The target is an Amphi-Trp domain-containing protein from Planctomycetota.

Target sequence: MTESRSHAVRLTFAEEADLEDERLRETVLAAAHGIAERTGVELERVSIDDRRLEINVKGPQILSLGLAAELRRNTDQWHRDGRGVPLWIAPDPPRDDPGSDDP

Starting antibody Fv, with heavy (H:) and light (L:) chains each numbered sequentially: VH: QVQLVQSGAEVKKPGASVKVSCKASGYTFTNIAMNWVRQAPRQGLEWMGMINPRNGETRYAQKFKDRVTMTRDTSTSTVYMELSSLRSEDTAVYYCARNLLKFLGFLPDYWGQGTLVTVSS VL: DIVMTQTPLSLSVTPGQPASISCRSSESLLDSDGYSLLYWYLHKPGQPPQLLIYLASNRYSGVPDRFSGSGSGTDFTLKISRVEAEDVGVYYCMQSLEYPYTFGGGTKVEIK

A model of the two together, with the target as the first chain:
């Protein structure tokens, strides 16, 4: 049996997002895990580095795109409601792994 | 493994109602929306509506709004679609399909086998 | 409602030859993130529909690489580089930008 692949997706925080605010980072990470739990999507890793959120999701690429879209929508709405400014800029396009890793 | 098993074929007279069942297994039933799609003979696919099985909330295509009712039973992991005031043009194969992630739209990864409903005098 | 128009209505193709199917929407299918919410399904006789292409151009898991999708906004194309016997069926485009989700009228693909 071929093992499941994982796919990464990244969201870039808007400059207006204060990443020194620990509550902001905790809320975003919790939202990602909450979506994964509700949908049954296997979340391998979620991390924030260099003003980007990276999400690694086990399974077909569509799952990572779907989780990222829901996360972006929900957290941007929350952040605009609370701070009056956006949380994210435009999402990065889906990434191909070098060497044509997907069948 | 994920399965969606629908009830068997039905023959109905105009004016009657039909209730089609769709039993889910192999995943957490309440976490994933269920949709109903039909295909009449020699016609394309038509989305009828959806149900959120966690809370029972529904959304119906306007065409069916007054005649369709979708319900679920979480204890049996089963979704039901009832179509009333049947007409001959309601003759179709009716499919349930689970919708993996709702905000990317209608993206079913698993479908039921289909239920033929025939409406004739 | 967003109207989806497919052409042609049918194709009769010699095995190994290419096929091309067009889908046009009455409104742009771009969402706020720049994705085109356009999907291609194959409905084979006696089977439920199966997803081939999502978000206009991405092959679903397990779909052979002879299938490709292209287009954005309102004009979309599904191509089969070399039609095989198992590709027989009716192909549908579908939009999920807004309710009700709507399908194109279908394109029947047959082997000559």

All structures and binding effects described here are predicted by computation, not measured.

Q: Suppose H:p.Phe103Leu + H:p.Leu107Val is introduced into the starting binder. What happens to its binding?

A: It probably weakens. Both swaps shrink hydrophobic side chains in CDR-H3. Neither version can be placed reliably on the target, so contacts cannot explain the drop. The starting design remains the baseline, the best so far, on which each variant is built.

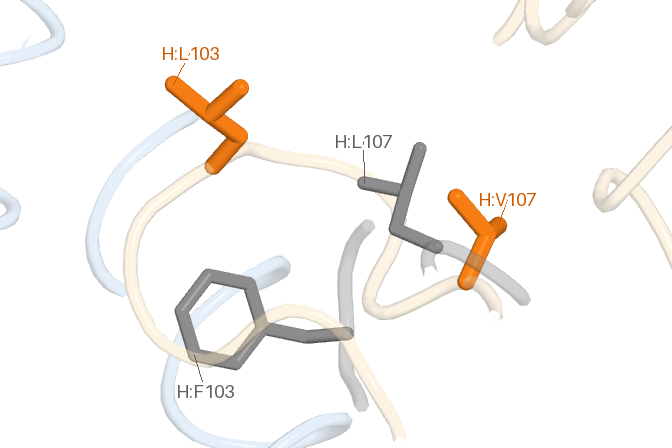
H:p.Phe103Leu + H:p.Leu107Val, with old side chains gray, new ones orange and no target residue (blue in other close-ups) near enough to draw. These views use one predicted model apiece and draw its polar contacts as dashes; the text counts only contacts that most of the models share.

Q: Does H:p.Leu104Glu give better affinity than the baseline has?

A: No, predicted affinity is poorer. The swap puts a negative charge in place of a hydrophobic CDR-H3 side chain. This position may prefer nonpolar chemistry, though without a dependable model of either complex that is only a guess.

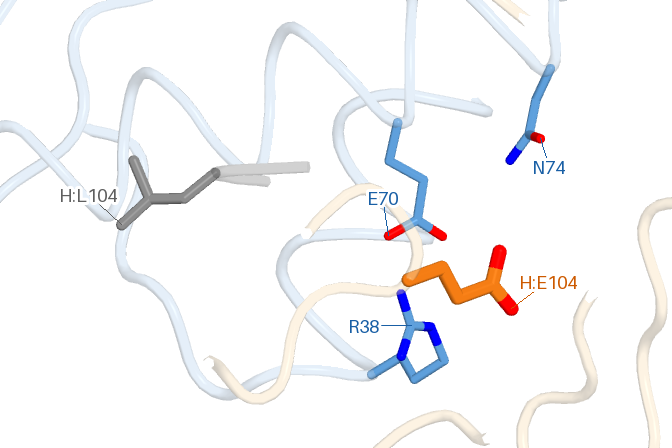
H:p.Leu104Glu near target Arg38, Glu70 and Asn74.

Q: Does H:p.Leu100Phe + H:p.Leu101Thr weaken or strengthen association with the target?

A: It is predicted to weaken it. One CDR-H3 leucine becomes aromatic while its neighbor becomes smaller and more polar. The binding geometry stays uncertain, and neither swap can be blamed individually.

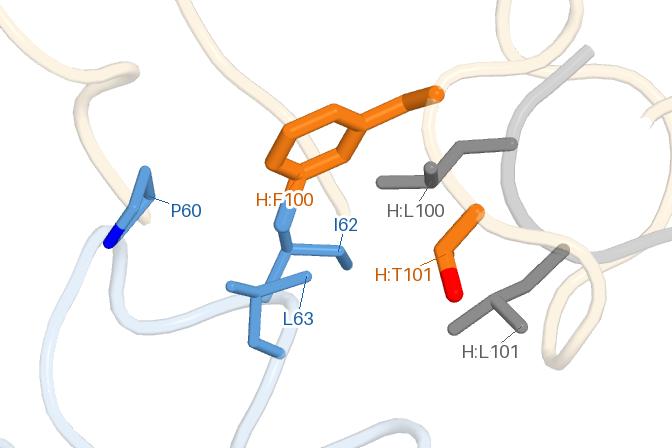
H:p.Leu100Phe + H:p.Leu101Thr with target Pro60, Ile62 and Leu63.

Q: I'm deciding whether to order the H:p.Leu104Met variant. Does it bind better or worse than the baseline?

A: Worse; binding is expected to drop. Methionine keeps this CDR-H3 position hydrophobic but is unbranched and more flexible. Leucine's shape may therefore matter too, although there are no trustworthy contacts to check.

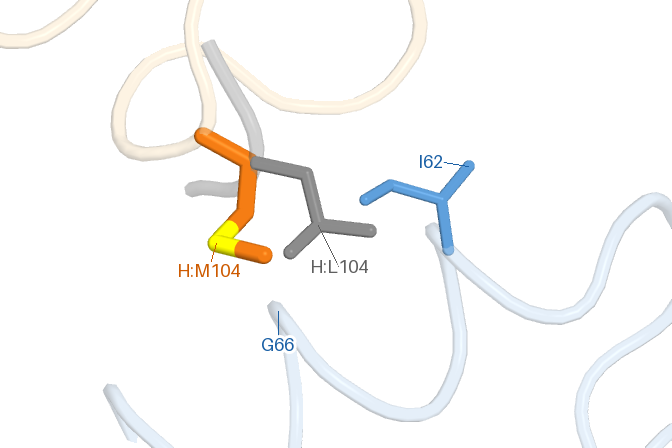
H:p.Leu104Met beside target Ile62 and Gly66.

Q: Suppose the binder receives H:p.Leu101Phe. How does binding respond?

A: It likely improves greatly, and this variant becomes the baseline. The modelled complex now has a well-defined arrangement, with H:Phe101 of CDR-H3 lying against target Thr39, Leu63, Gly66 and Leu67. Glycine has no side chain, so it plausibly leaves a hollow among these helical residues that a broad, flat ring fills better than leucine does.

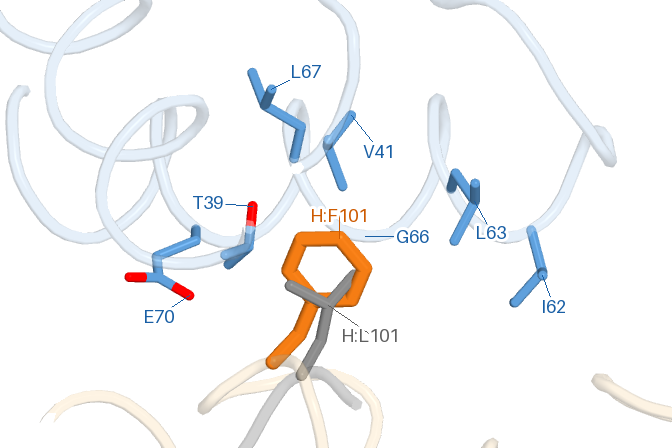
H:p.Leu101Phe among target residues including Thr39, Leu63, Gly66 and Leu67.

Q: Does L:p.Ser61Tyr raise affinity above that of the baseline?

A: No, computed affinity is about equal, and serine stays. In CDR-L2, L:Ser61 rests against target Pro60. Tyrosine keeps that contact and also reaches target Thr2 and Glu3. These lie at the probably mobile end of the chain, where extra contact may be worth little.

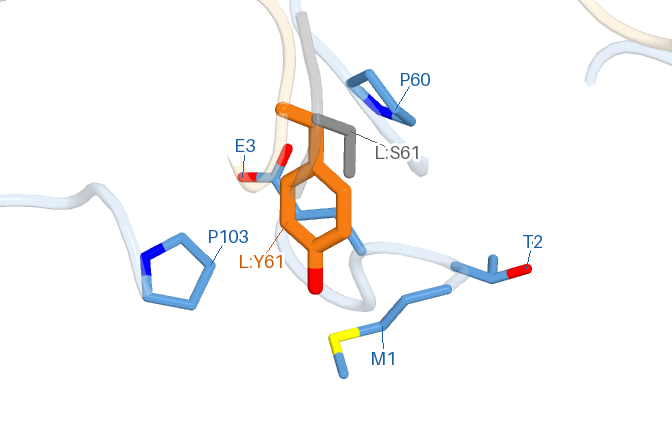
L:p.Ser61Tyr with target Met1, Thr2, Glu3, Pro60 and Pro103.

Q: Is association weakened or strengthened by H:p.Phe103Tyr + L:p.Ser57Tyr?

A: It is strengthened in the prediction, and both swaps join the baseline. H:Tyr103 in CDR-H3 retains phenylalanine's contacts with target Glu70 and Arg73 and adds Ala69. In CDR-L2, where serine has no consistent partner, L:Tyr57 meets target Pro94, Arg95 and Asp96 and hydrogen-bonds to the Arg95 backbone.

Elsewhere, H:Phe101 gains target Ile35, while packing is lost between H:Leu104 and target Gly66 and between L:Asp33 and target Arg72. The longer reach of L:Tyr57 may help, but the two swaps' contributions cannot be separated.

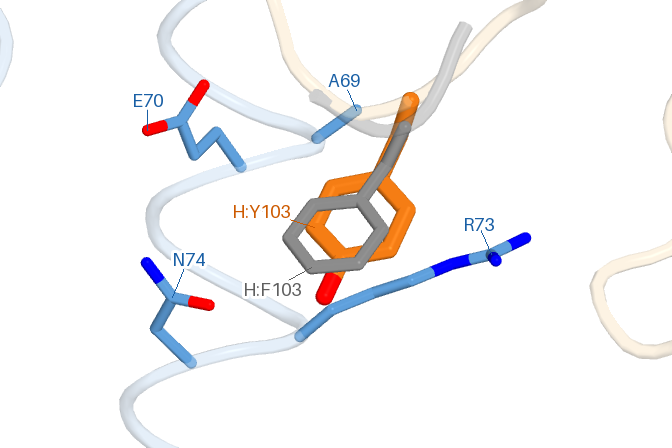
H:p.Phe103Tyr beside target Ala69, Glu70, Arg73 and Asn74.

Q: If I order H:p.Leu104His, should I expect better or worse binding than the baseline's?

A: Much worse, according to the prediction. H:Leu104 sits against target Leu65 and Ala69, whereas histidine touches only Ala69. A polar, planar ring seems a poor substitute for a branched hydrocarbon on this nonpolar stretch of helix.

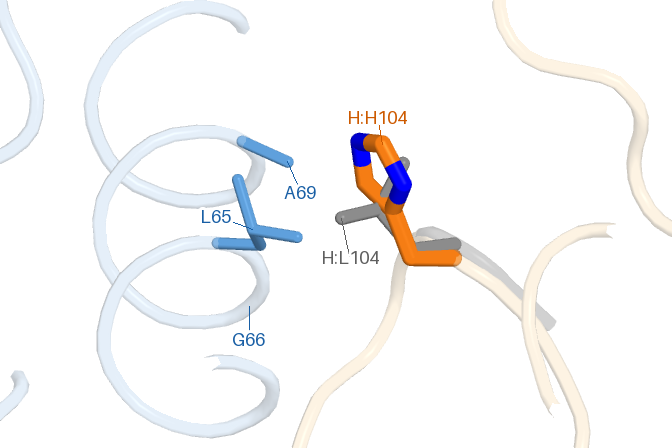
H:p.Leu104His with target Leu65, Gly66 and Ala69.

Q: Suppose H:p.Leu104Asp is introduced. What happens to binding?

A: It probably weakens sharply. In place of leucine's contacts with target Leu65 and Ala69, there is no longer any reliable docking arrangement. Burying a carboxylate here would strip away its water without offering a compensating charge, a likely cost that also fits the earlier glutamate result.

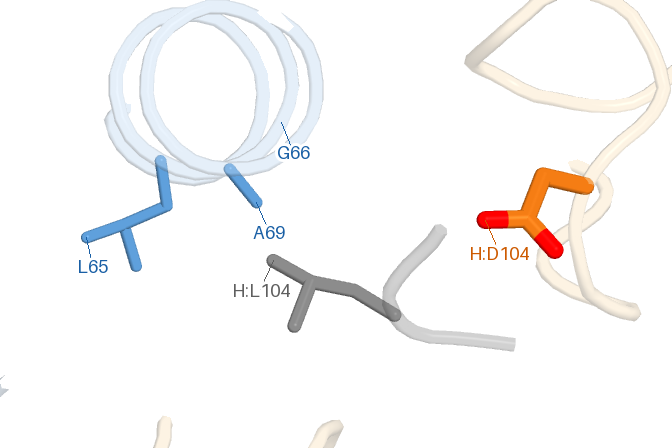
H:p.Leu104Asp overlaid on the baseline complex, with target Leu65, Gly66 and Ala69.

Q: Does L:p.Tyr35Phe + L:p.Tyr54Arg give better affinity than the baseline has?

A: No, predicted affinity is far poorer, and the binder's placement becomes uncertain. In the baseline, L:Tyr35 of CDR-L1 grazes target Pro91 and Pro94, while framework residue L:Tyr54 covers target Ile62 and Leu65. Putting charged arginine against those hydrophobic side chains is a plausible cause, but removing the L:Tyr35 hydroxyl could also contribute.

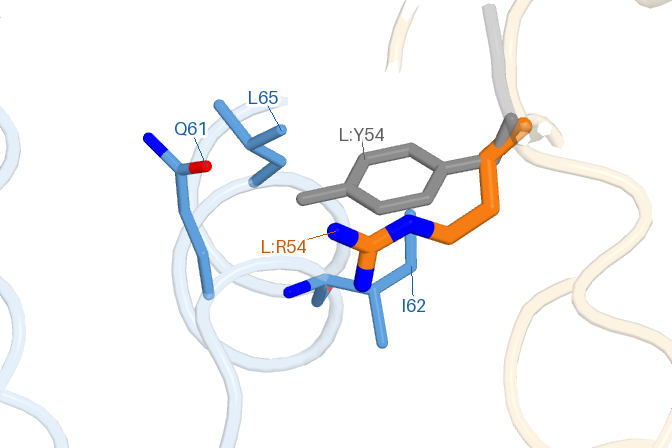
L:p.Tyr54Arg near target Gln61, Ile62 and Leu65.

Q: Does the L:p.Tyr35Leu variant weaken or strengthen the association?

A: It weakens the modelled association. Tyrosine brushes target Pro91 and Pro94, but leucine reaches only Pro94. L:Tyr57 also loses target Asp96, though H:Leu104 regains target Gly66. Aromatic rings often pair well with proline, which may give even this light contact some value.

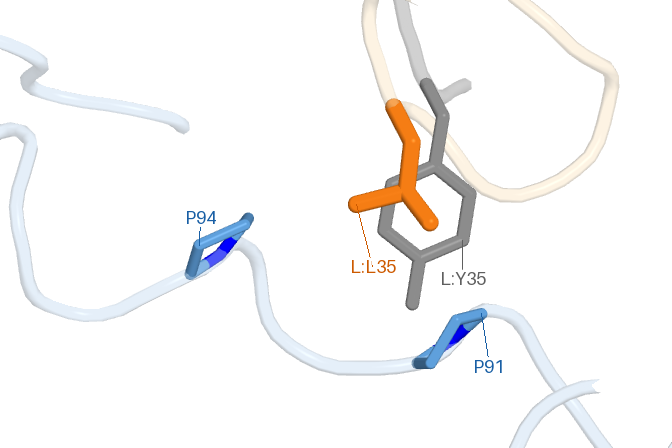
L:p.Tyr35Leu beside target Pro91 and Pro94.

Q: I'm considering the H:p.Ile32Thr variant. Does it bind better or worse than the baseline?

A: Worse; predicted binding drops. H:Ile32 in CDR-H1 lightly touches target Arg38 and Thr39. Threonine keeps only the Arg38 contact, and H:Phe101 loses target Ile35. The larger, nonpolar isoleucine may help support the packing around that phenylalanine.

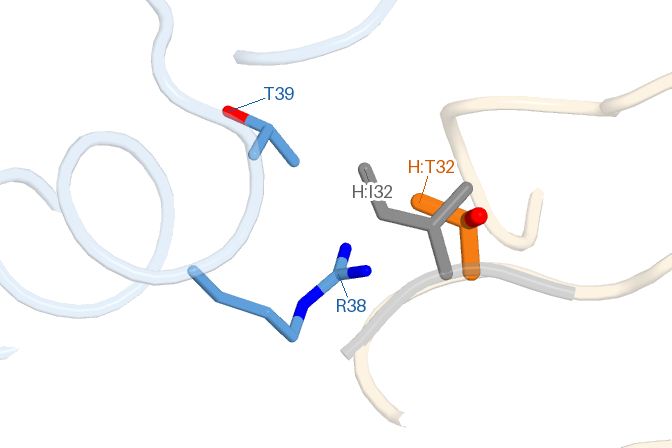
H:p.Ile32Thr with target Arg38 and Thr39.

Q: Suppose H:p.Phe101Gln is made in the baseline. What becomes of binding?

A: It likely falls steeply. Phenylalanine contacts target Ile35, Thr39, Leu63, Gly66 and Leu67, whereas the glutamine variant has no convincing placement. A polar amide presumably cannot replace the ring in this largely hydrophobic site. Since leucine also fares far worse than phenylalanine, size and shape appear to count as well.

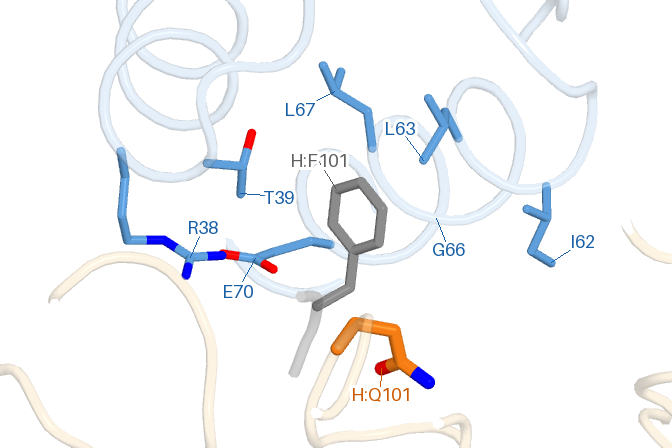
H:p.Phe101Gln overlaid on the baseline complex, among target residues including Thr39, Leu63, Gly66 and Leu67.

Q: Does H:p.Tyr103Val give this binder better affinity than the baseline has?

A: Yes, predicted affinity is better, and valine is carried forward. It touches target Ala69, Glu70 and Arg73, just as tyrosine does. Neighboring H:Lys102 now lies against target Arg38, bringing two positive charges close. Meanwhile, H:Leu104 loses target Leu65, and L:Asp31 and L:Asp33 lose their salt bridges to target Arg73.

Several of these shifts look unfavorable, so the contacts do not explain the gain. Compact, beta-branched valine might help the loop hold a suitable shape.

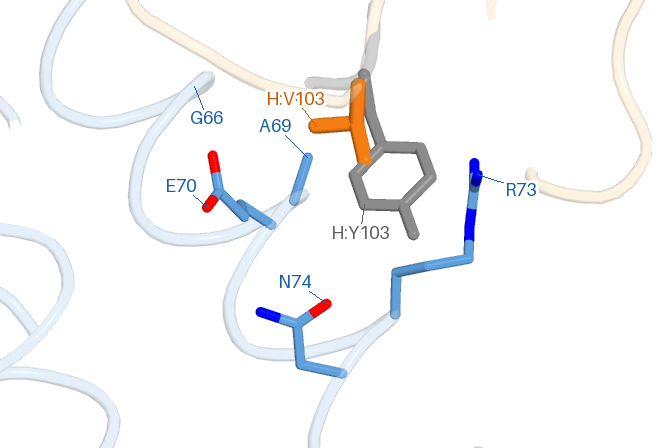
H:p.Tyr103Val with target Gly66, Ala69, Glu70, Arg73 and Asn74.

Q: Does L:p.Tyr54Arg + L:p.Arg59His weaken or strengthen association with the target?

A: It is predicted to weaken it severely, leaving the complex poorly defined. In the baseline, L:Tyr54 lies on target Ile62 and Leu65, while L:Arg59 of CDR-L2 makes no lasting target contact. Both variants containing L:Arg54 fare very badly, which casts suspicion on that swap, although it is never tested alone.

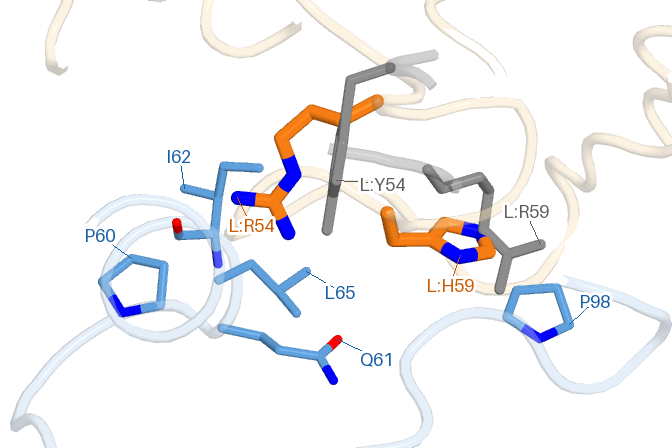
L:p.Tyr54Arg + L:p.Arg59His near target Pro60, Gln61, Ile62, Leu65 and Pro98.

Q: I'm weighing an order for L:p.Asp33Met. Is its binding better or worse than the baseline's?

A: Worse; computed binding declines, so aspartate stays. L:Asp33 in CDR-L1 forms a salt bridge with target Arg72 and rests against Pro91. Neutral methionine only skims target Ala69, Arg72 and Pro91.

CDR-H3 contacts shift too. H:Lys102 loses its backbone hydrogen bond to target Glu70 and its closeness to Arg38, while H:Phe101 gains target Glu70 and H:Leu104 gains target Leu65 and Gly66. The added packing apparently does not repay the lost polar interactions.

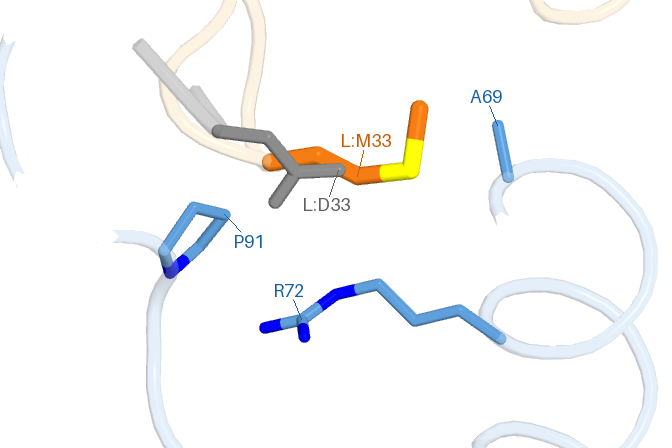
L:p.Asp33Met beside target Ala69, Arg72 and Pro91.

The best design overall differs from the start by H:p.Leu101Phe + H:p.Phe103Val + L:p.Ser57Tyr. It is predicted to bind far better, through a confidently modelled interface.

Final sequence: VH: QVQLVQSGAEVKKPGASVKVSCKASGYTFTNIAMNWVRQAPRQGLEWMGMINPRNGETRYAQKFKDRVTMTRDTSTSTVYMELSSLRSEDTAVYYCARNLFKVLGFLPDYWGQGTLVTVSS VL: DIVMTQTPLSLSVTPGQPASISCRSSESLLDSDGYSLLYWYLHKPGQPPQLLIYLAYNRYSGVPDRFSGSGSGTDFTLKISRVEAEDVGVYYCMQSLEYPYTFGGGTKVEIK

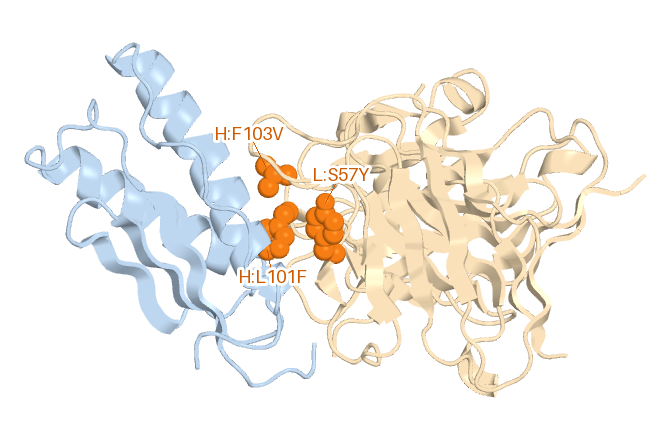
The whole final complex, with the target pale blue, the binder pale orange and side chains that differ from the start as orange spheres.

For this target, the predictions favor a hydrophobic CDR-H3 set against the helices. The clearest preference is for phenylalanine at H:101, among target Thr39, Val41, Leu63, Gly66 and Leu67. At H:104, by target Ala69, leucine outperforms methionine, histidine and both acidic residues. At H:103, compact valine is preferred to tyrosine. H:Ile32 and H:Leu100 add nonpolar contact with target Thr39, and H:Leu107 with target Ile62, though of these three only H:Ile32 is tested alone.

On the light chain, the predictions favor aromatic side chains: L:Tyr54 over target Ile62 and Leu65, and L:Tyr35 against target Pro94. The untested L:Tyr60 also meets target Ile62. The case for L:Tyr57 is less certain, since it arrives with another swap and is not among the final model's steady contacts.

Polar links surround this core. L:Asp33 pairs with target Arg72, where a negative charge appears worth keeping. H:Asn31 and the H:Leu100 backbone hydrogen-bond to target Arg38, the H:Lys102 backbone to target Glu70, and L:Ser61 to target Glu3.

The predictions argue against polar or charged side chains at H:101 and H:104, smaller ones at H:32 and L:35, and probably arginine at L:54. Extra contact alone, as with tyrosine at L:61, need not improve predicted binding.